The starting design was a 63-residue minibinder against a bacterial ParA family protein. It laid its first strand alongside a strand of the target and set a helix against the surface on either side.

Target sequence: MAIVVGFISEKGGVGKTTACYHIAVALRRYHAKRVLVVDTDYQRGGITCRLRDDLLEDFRKGRLQGCTLFDQFQLLYSGQTPDMKVDLLDTSEQVKLLPADPRLAQVTVEKMPSSNNIRENNKRLLAHLSLIKECLVPLTDEYDYMLIDSHPELSELMRSVVYASDYCVCRASLPVVIPRPDRCGVRARWTA

Starting design: DDDFWFIVPLPGAASDDDEAFSILRSILRSFTDDDDDDVSSEAVEDFRQDLKDLKEELNRLAN

A model of the two together, with the target as the first chain:
């Protein structure tokens, strides 16, 4: 049964993707673990373009091959039952990759079909929230670790990643308190 | 500059898998700045609690 690790950051940046990449490679190379990397980035190609740099052009043009997470969301939006099938890619680091899809920018609960029945709407919201987790269930016996690289900003996708995860590897920053008199006499402040 | 890294075990994790947490922490330490994030233990704990609260709320919705 695989351990699911979500990678979460309050701010955009390359550090989160670098950490996900480094952890994936270290688990594979030095701990002999079977690793799946799930990329939910939709802006910059994320970890997909680090593990498969030949895909950068296809990502930018929206020409990814096979079924991605977004195809499962699209089934939900069409009122159909997701089949949970996703296509995994080989990588030179010998981890498997569920690649990024720029269409994930379109994920929103507002696209779910609605009903006047409150219980049906709550079930549809939960189906939307749980979709990433449910796509991983059929794979859980094939991998020791599943690493989910989240997008750089808070969103409905981040909630879905947290729901799917057993652990989160987090990068956080302090807010900069402005103005600072200087660095030699005054502590930095922050707000949560 | 003020960024720091930490691991949050989430409520309802399938196992008390000490091996997994230990491996993840060891790898994370191998590529982060030492342990020089003494700046914000309160901010770290607030963020940890926010994630745990989110996971608990999501688990409640599933039940």
């Amino acid at each position: 049964m695989a351990i699911v690790v979500g990678f979460i950051s309050e701010k955009g940046g390359v550090g989160k993707t670098t950490a996900c990449y480094h952890i994936a490679v270290a688990l594979r190379r030095y701990h002999a673990k079977r690793v799946l990397v799930v990329d939910t980035d939709y802006q910059r190609g994320g970890i997909t373009c680090r593990l498969r740099d030949d895909l950068l052009e296809d990502f930018r043009k929206g020409r990814l091959q096979g079924c991605t997470l977004f195809d499962q969301f699209q089934l939900l939006y069409s009122g159909q039952t997701p089949d949970m099938k996703v296509d995994l890619l080989d990588t030179s680091e010998q981890v498997k990759l569920l690649p990024a899809d720029p269409r994930l920018a379109q994920v929103t609960v507002e696209k779910m079909p609605s009903s006047n029945n409150i219980r049906e709407n709550n079930k549809r919201l939960l189906a939307h929230l749980s979709l990433i987790k449910e796509c991983l269930v059929p794979l859980t016996d094939e991998y020791d670790y599943m690493l989910i690289d989240s997008h750089p900003e808070l969103s409905e996708l981040m909630r879905s990643v947290v729901y799917a995860s057993d652990y989160c590897v987090c990068r956080a920053s302090l807010p900069v308190v402005i103005p600072r008199p200087d660095r030699c006499g005054v502590r930095a402040r922050w707000t949560a | 500059d003020d960024d720091f890294w930490f691991i949050v075990p989430l409520p309802g994790a399938a196992s008390d898998d000490d091996e997994a947490f230990s491996i993840l922490r060891s790898i994370l330490r191998s590529f982060t700045d030492d342990d020089d994030d003494d700046v914000s233990s309160e901010a770290v704990e607030d963020f940890r609690q926010d994630l745990k609260d989110l996971k608990e709320e999501l688990n409640r919705l599933a039940n």

Binder F4, F6 and V8 formed backbone hydrogen bonds with target A172, C170 and C168, and binder L10 extended the pairing to D166. The binder's first helix covered target Y167 and the helical face from A19 to H31, while its third helix lay over target R159, V162 and Y163. All structures and binding effects described here are a model's estimates, plausible but never measured.

The first candidate swapped F to Y at position 21, L to V at 51 and L to H at 58, and predicted binding stayed about level. Binder Y21 rested on target Y167 as phenylalanine had, and V51 settled against target C168. H58 kept target Y163 but let go of L129 and R159, so small gains and losses may have cancelled. The starting design remained the baseline.

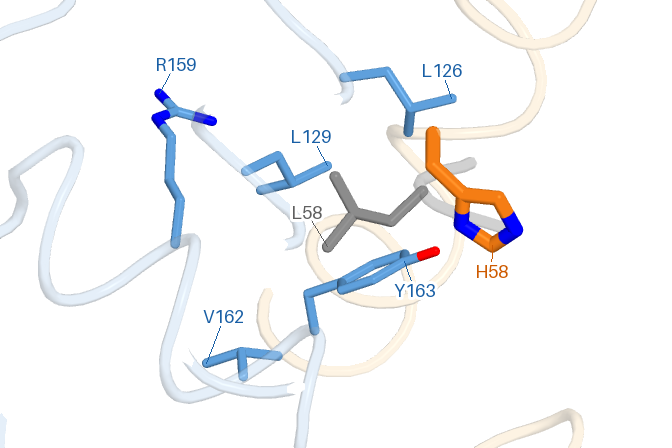
L to H at binder position 58 beside target L129, R159 and Y163, with the old side chain gray, the new one orange and target residues blue. Here and below, any dashes link polar atoms that lie close in one sampled model; the text counts only contacts that most of the models share.

Swapping F to E at position 4, F to Y at 6 and A to R at 62 was predicted to diminish binding. Binder E4 kept its backbone bond but lost the ring's packing on target A172, S173 and L174, whereas Y6 preserved the old contacts. R62 hydrogen-bonded to target Y163 but brought positive charge near K133. Lost nonpolar contact and repulsion were both plausible costs.

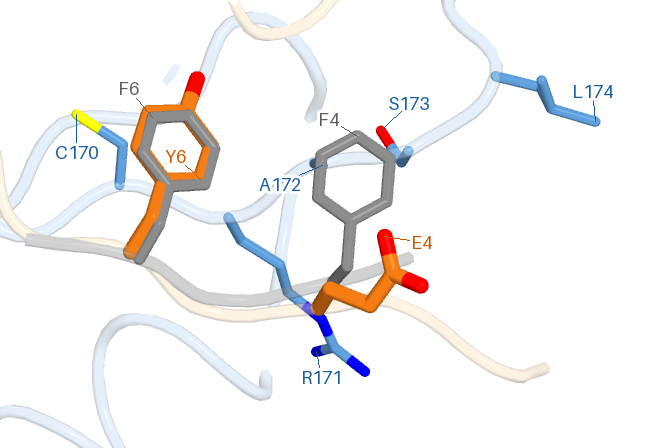
F to E at position 4 and F to Y at 6, along target C170 to L174.

Next came P to F at position 9, L to F at 10 and E to S at 42, which together diminished predicted binding. Binder F9 still lay on target Y167, F10 added target V162, and S42 gave up only a glancing touch on target W190. These contacts did not explain the decline.

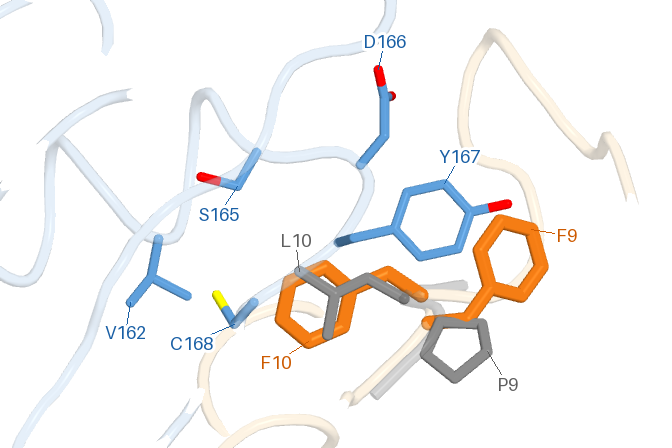
P to F at position 9 and L to F at 10, near target V162 and S165 to C168.

A candidate with W to D at position 5, V to A at 8 and I to L at 27 was also predicted to diminish binding. Tryptophan had spanned target G15, K16, A19 and V169 to R171, while aspartate held only R171, through a salt bridge. Placing a charge in that partly nonpolar pocket may have been costly. Binder A8 kept its backbone bond, and binder L27 added target H31.

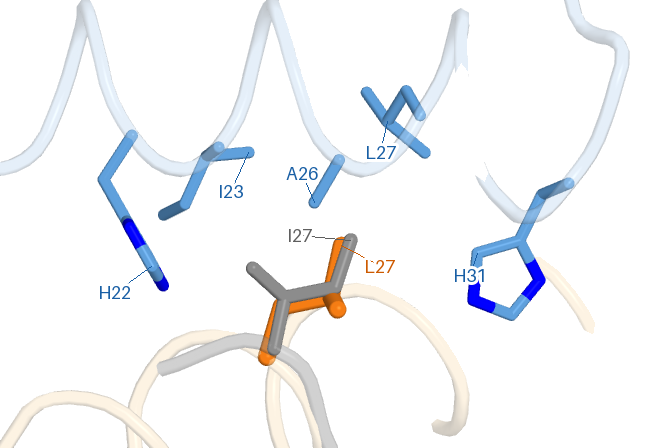
I to L at binder position 27, facing target I23, A26, L27 and H31.

With F to I at position 4, A to H at 13 and I to W at 27, predicted binding was essentially unchanged. Binder I4 retained target A172 and L174, suggesting that a ring was unnecessary there, and H13 drifted off target D166. Binder W27 traded target I23 and L27 for H22 and Y30 and hydrogen-bonded to H31. None of these swaps was kept.

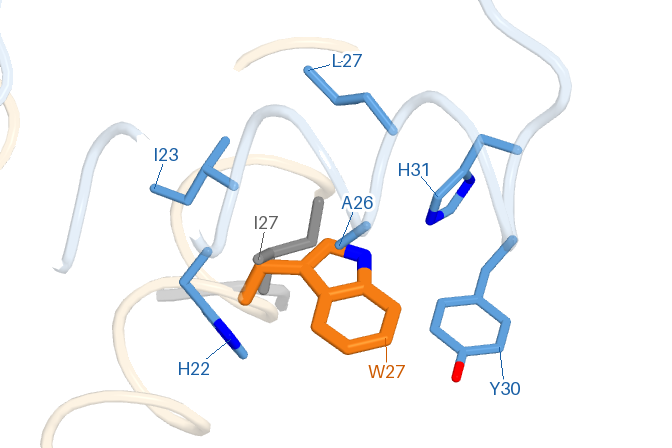
I to W at binder position 27, among target H22, A26, Y30 and H31.

Predicted binding diminished after swaps of F to N at position 4, F to Y at 6, L to K at 10 and V to D at 39. The binder shifted, with N4 losing its backbone bond to target A172 and Y6 moving its ring onto target L174. Binder K10 left target C168 and approached the like-charged K133, while position 39 stayed out of contact. Polar residues at 4 and 10 may have loosened both ends of the strand pairing.

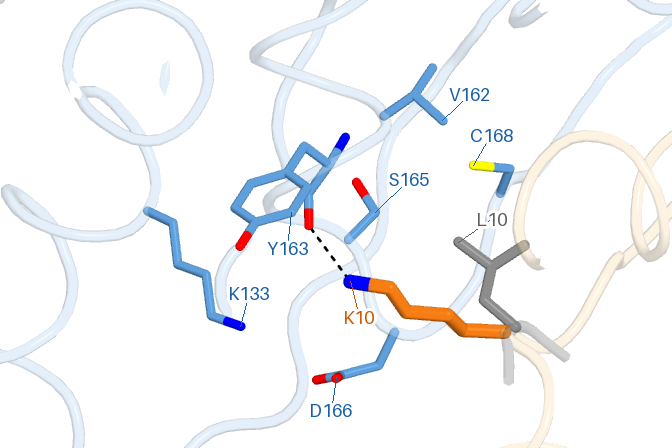
L to K at position 10, with target K133, Y163, D166 and C168.

The combination of D to E at position 3, E to I at 19, F to L at 47 and L to I at 58 was predicted to diminish binding. Binder E3 kept the salt bridge to target R171, but I19 could not replace the one to target K33. L47 moved from target C170 to W190, and I58 lost target R159. Any of these losses could have contributed.

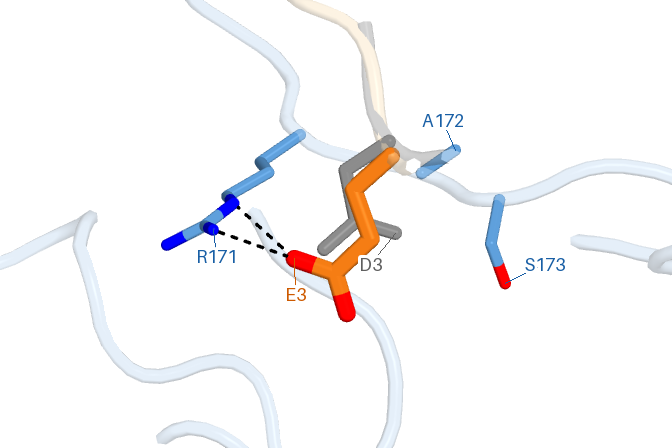
D to E at position 3, beside target R171, A172 and S173.

Another candidate carried D to Y at position 17, L to F at 28 and A to G at 62, and its predicted binding was diminished. Binder Y17 added packing on target I3, D166 and Y167, and F28 stayed on target V169. G62 only grazed target Y163. Glycine offers no side chain and tends to destabilize helices, which might have outweighed the added contacts.

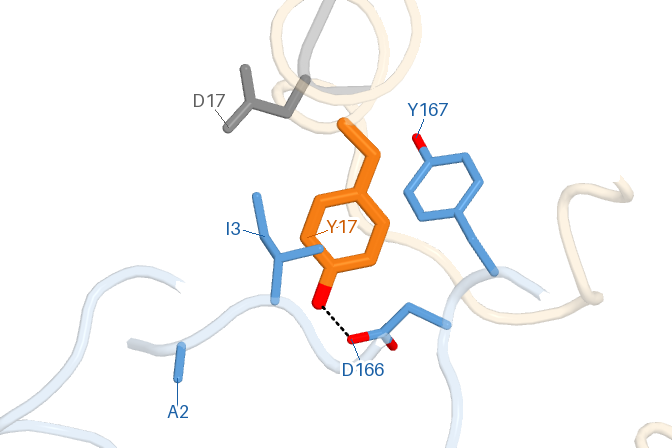
D to Y at position 17, near target I3, D166 and Y167.

Swaps of D to R at position 3, L to Y at 51, L to F at 54 and L to H at 58 made little difference to predicted binding. Binder R3 turned a salt bridge with target R171 into a like-charge pairing, but gained packing on V14, A172 and S173. Binder Y51 reached target V162, F54 spread onto L129, Y163 and P181, and H58 hydrogen-bonded to Y163. The added contacts may have offset the repulsion, and the baseline stood.

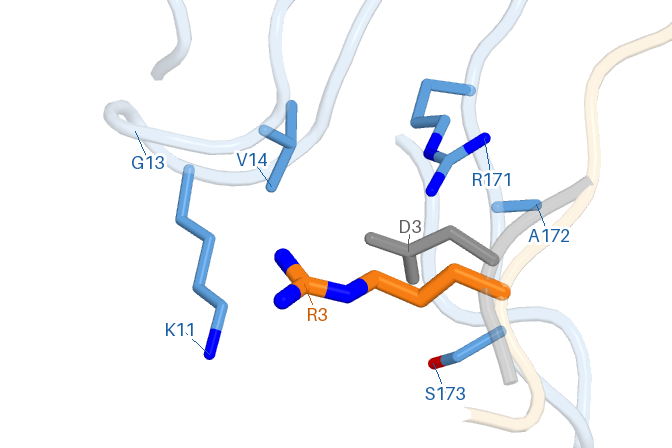
D to R at position 3, with target V14, R171, A172 and S173.

Changing D to Q at position 3, W to M at 5, F to Y at 21 and A to I at 62 was predicted to boost binding. Binder Q3 replaced the salt bridge with hydrogen bonds to target R171 and S173. Binder I62 reached past target Y163 to L129 and S130, a largely nonpolar patch suited to isoleucine. Y21 stayed on target Y167, and M5 touched only R171, so tryptophan's broad contact appeared dispensable. No single swap could be credited, and all four entered the new baseline.

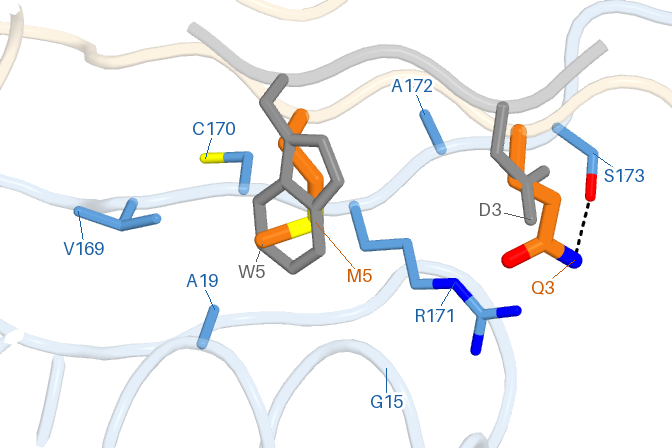
D to Q at position 3 and W to M at 5, near target G15, A19 and V169 to S173.

On that baseline, M to Q at position 5, D to W at 17, Y to L at 21 and I to L at 62 diminished predicted binding. Binder Q5 exchanged packing on target R171 for a hydrogen bond. W17 added target D166, L21 remained on Y167, and L62 added L126. With so little lost, the contacts gave no clear cause, though position 5 may prefer a nonpolar residue.

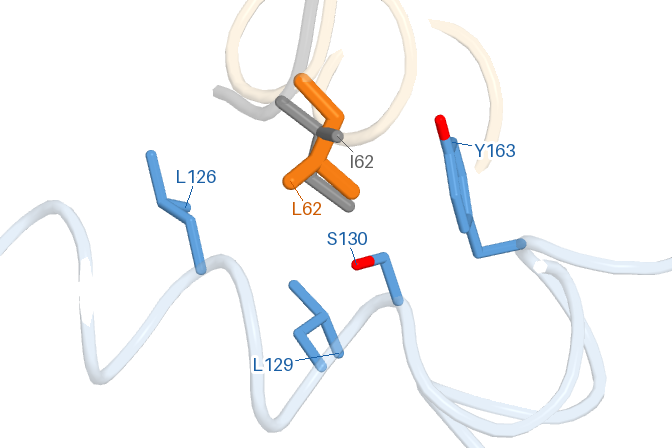
I to L at position 62, against target L126, L129, S130 and Y163.

A boost in binding was predicted for D to R at position 2, F to V at 4 and V to A at 8. Where aspartate had hardly met the target, binder R2 formed a backbone hydrogen bond with target L174, lengthening the strand pairing. V4 and A8 kept their backbone bonds, and V4, a good strand former, still packed on L174. The longer pairing was a plausible reason, though it was not tested alone. This candidate became the baseline.

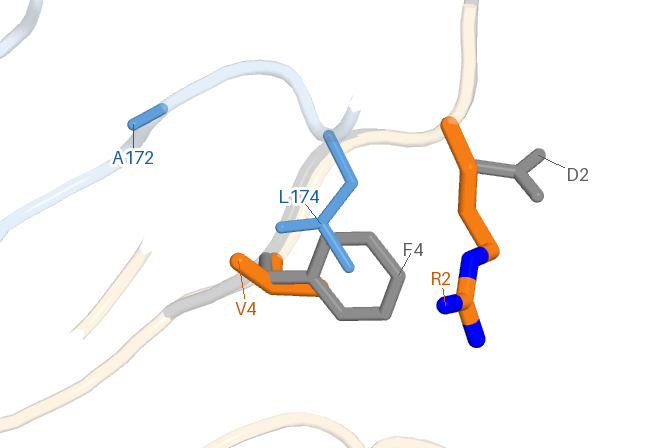
D to R at position 2 and F to V at 4, beside target A172 and L174.

Swapping L to A at position 10, R to L at 48 and L to E at 54 was predicted to diminish binding sharply. Binder A10 no longer reached target C168, and E54 traded packing on target R159 and V162 for a salt bridge with R159. Binder L48 moved onto V162 as the whole binder shifted, and binder F6 and P9 lost packing. The two original leucines may have been holding the binder in place.

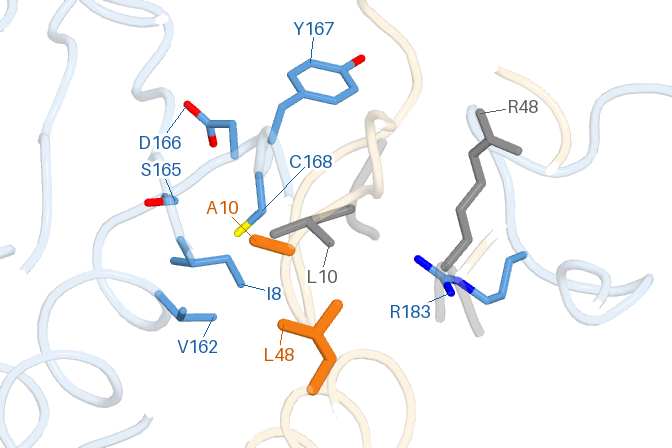
L to A at position 10 and R to L at 48, around target V162, S165, D166 and C168.

When Q to E at position 3 accompanied L to A at 10 and L to E at 54, predicted binding diminished, though less steeply. Binder E3 and E54 formed salt bridges with target R171 and R159, but A10 lost steady contact altogether and E54 again left target V162. The ion pairs apparently could not make up for the two leucines, whose separate contributions remained unknown.

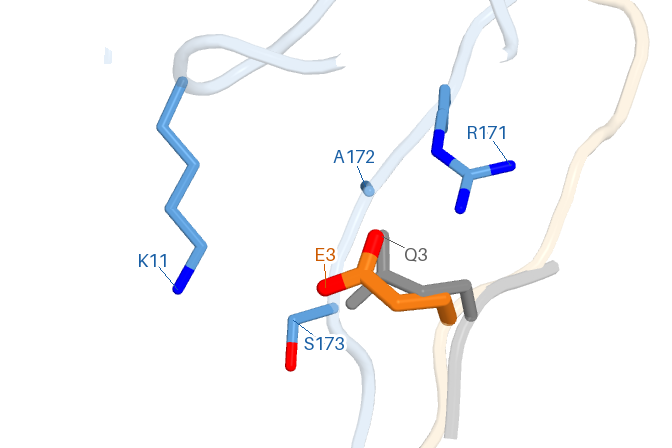
Q to E at position 3, with target K11, R171 and S173.

A candidate combining F to M at position 31, D to E at 46 and I to T at 62 was predicted to diminish binding. Binder M31 lost target I23, and the smaller, more polar T62 lost target L129 and S130 while picking up L126. Binder E46 gained a salt bridge with target R180, which seemingly did not repay the thinner packing. The baseline was retained.

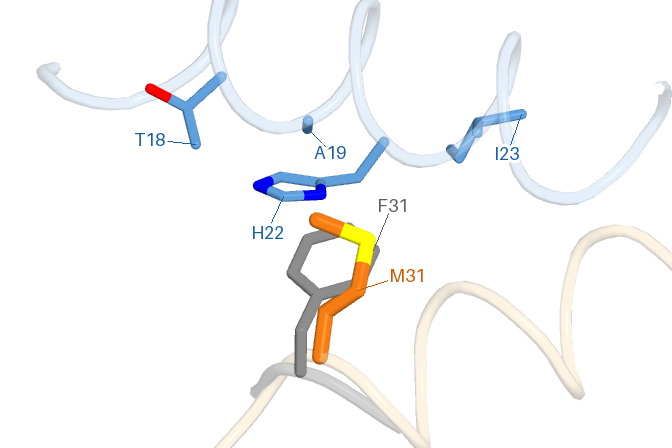
F to M at position 31, facing target A19, H22 and I23.

The best design overall was therefore the baseline carrying R2, Q3, V4, M5, A8, Y21 and I62. Its interface was modelled with confidence, and it was predicted to boost binding greatly over the start.

Final design: DRQVMFIAPLPGAASDDDEAYSILRSILRSFTDDDDDDVSSEAVEDFRQDLKDLKEELNRLIN

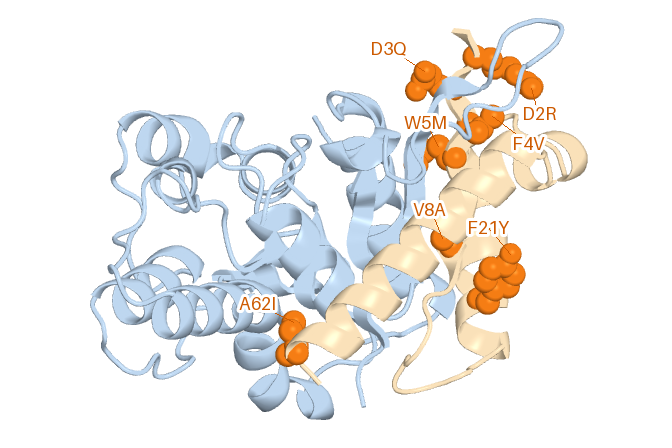
The final complex, with the target pale blue, the binder pale orange and side chains that differ from the start as orange spheres.

The predictions favored a binder whose positions 2, 4, 6, 8 and 10 paired through the backbone with the target strand from L174 to D166. Along it, they favored glutamine at 3 by target R171 and S173, nonpolar residues at 4 and 5, phenylalanine at 6 and leucine at 10, with alanine sufficient at 8. In the first helix, the favored arrangement put an aromatic at 21 on target Y167 and nonpolar residues at 24, 27 and 31 on the adjoining surface. In the third, it put F47 on target C170, leucines at 54 and 58 along R159, and isoleucine at 62 on L129, S130 and Y163.

Because swaps always came in groups, each preference was an inference. The predictions argued against polar residues at binder positions 4 and 5, glycine or threonine at 62, and positive charge near target K133. Most strongly, they argued against giving up the leucines at binder positions 10 and 54 together, even in return for a salt bridge.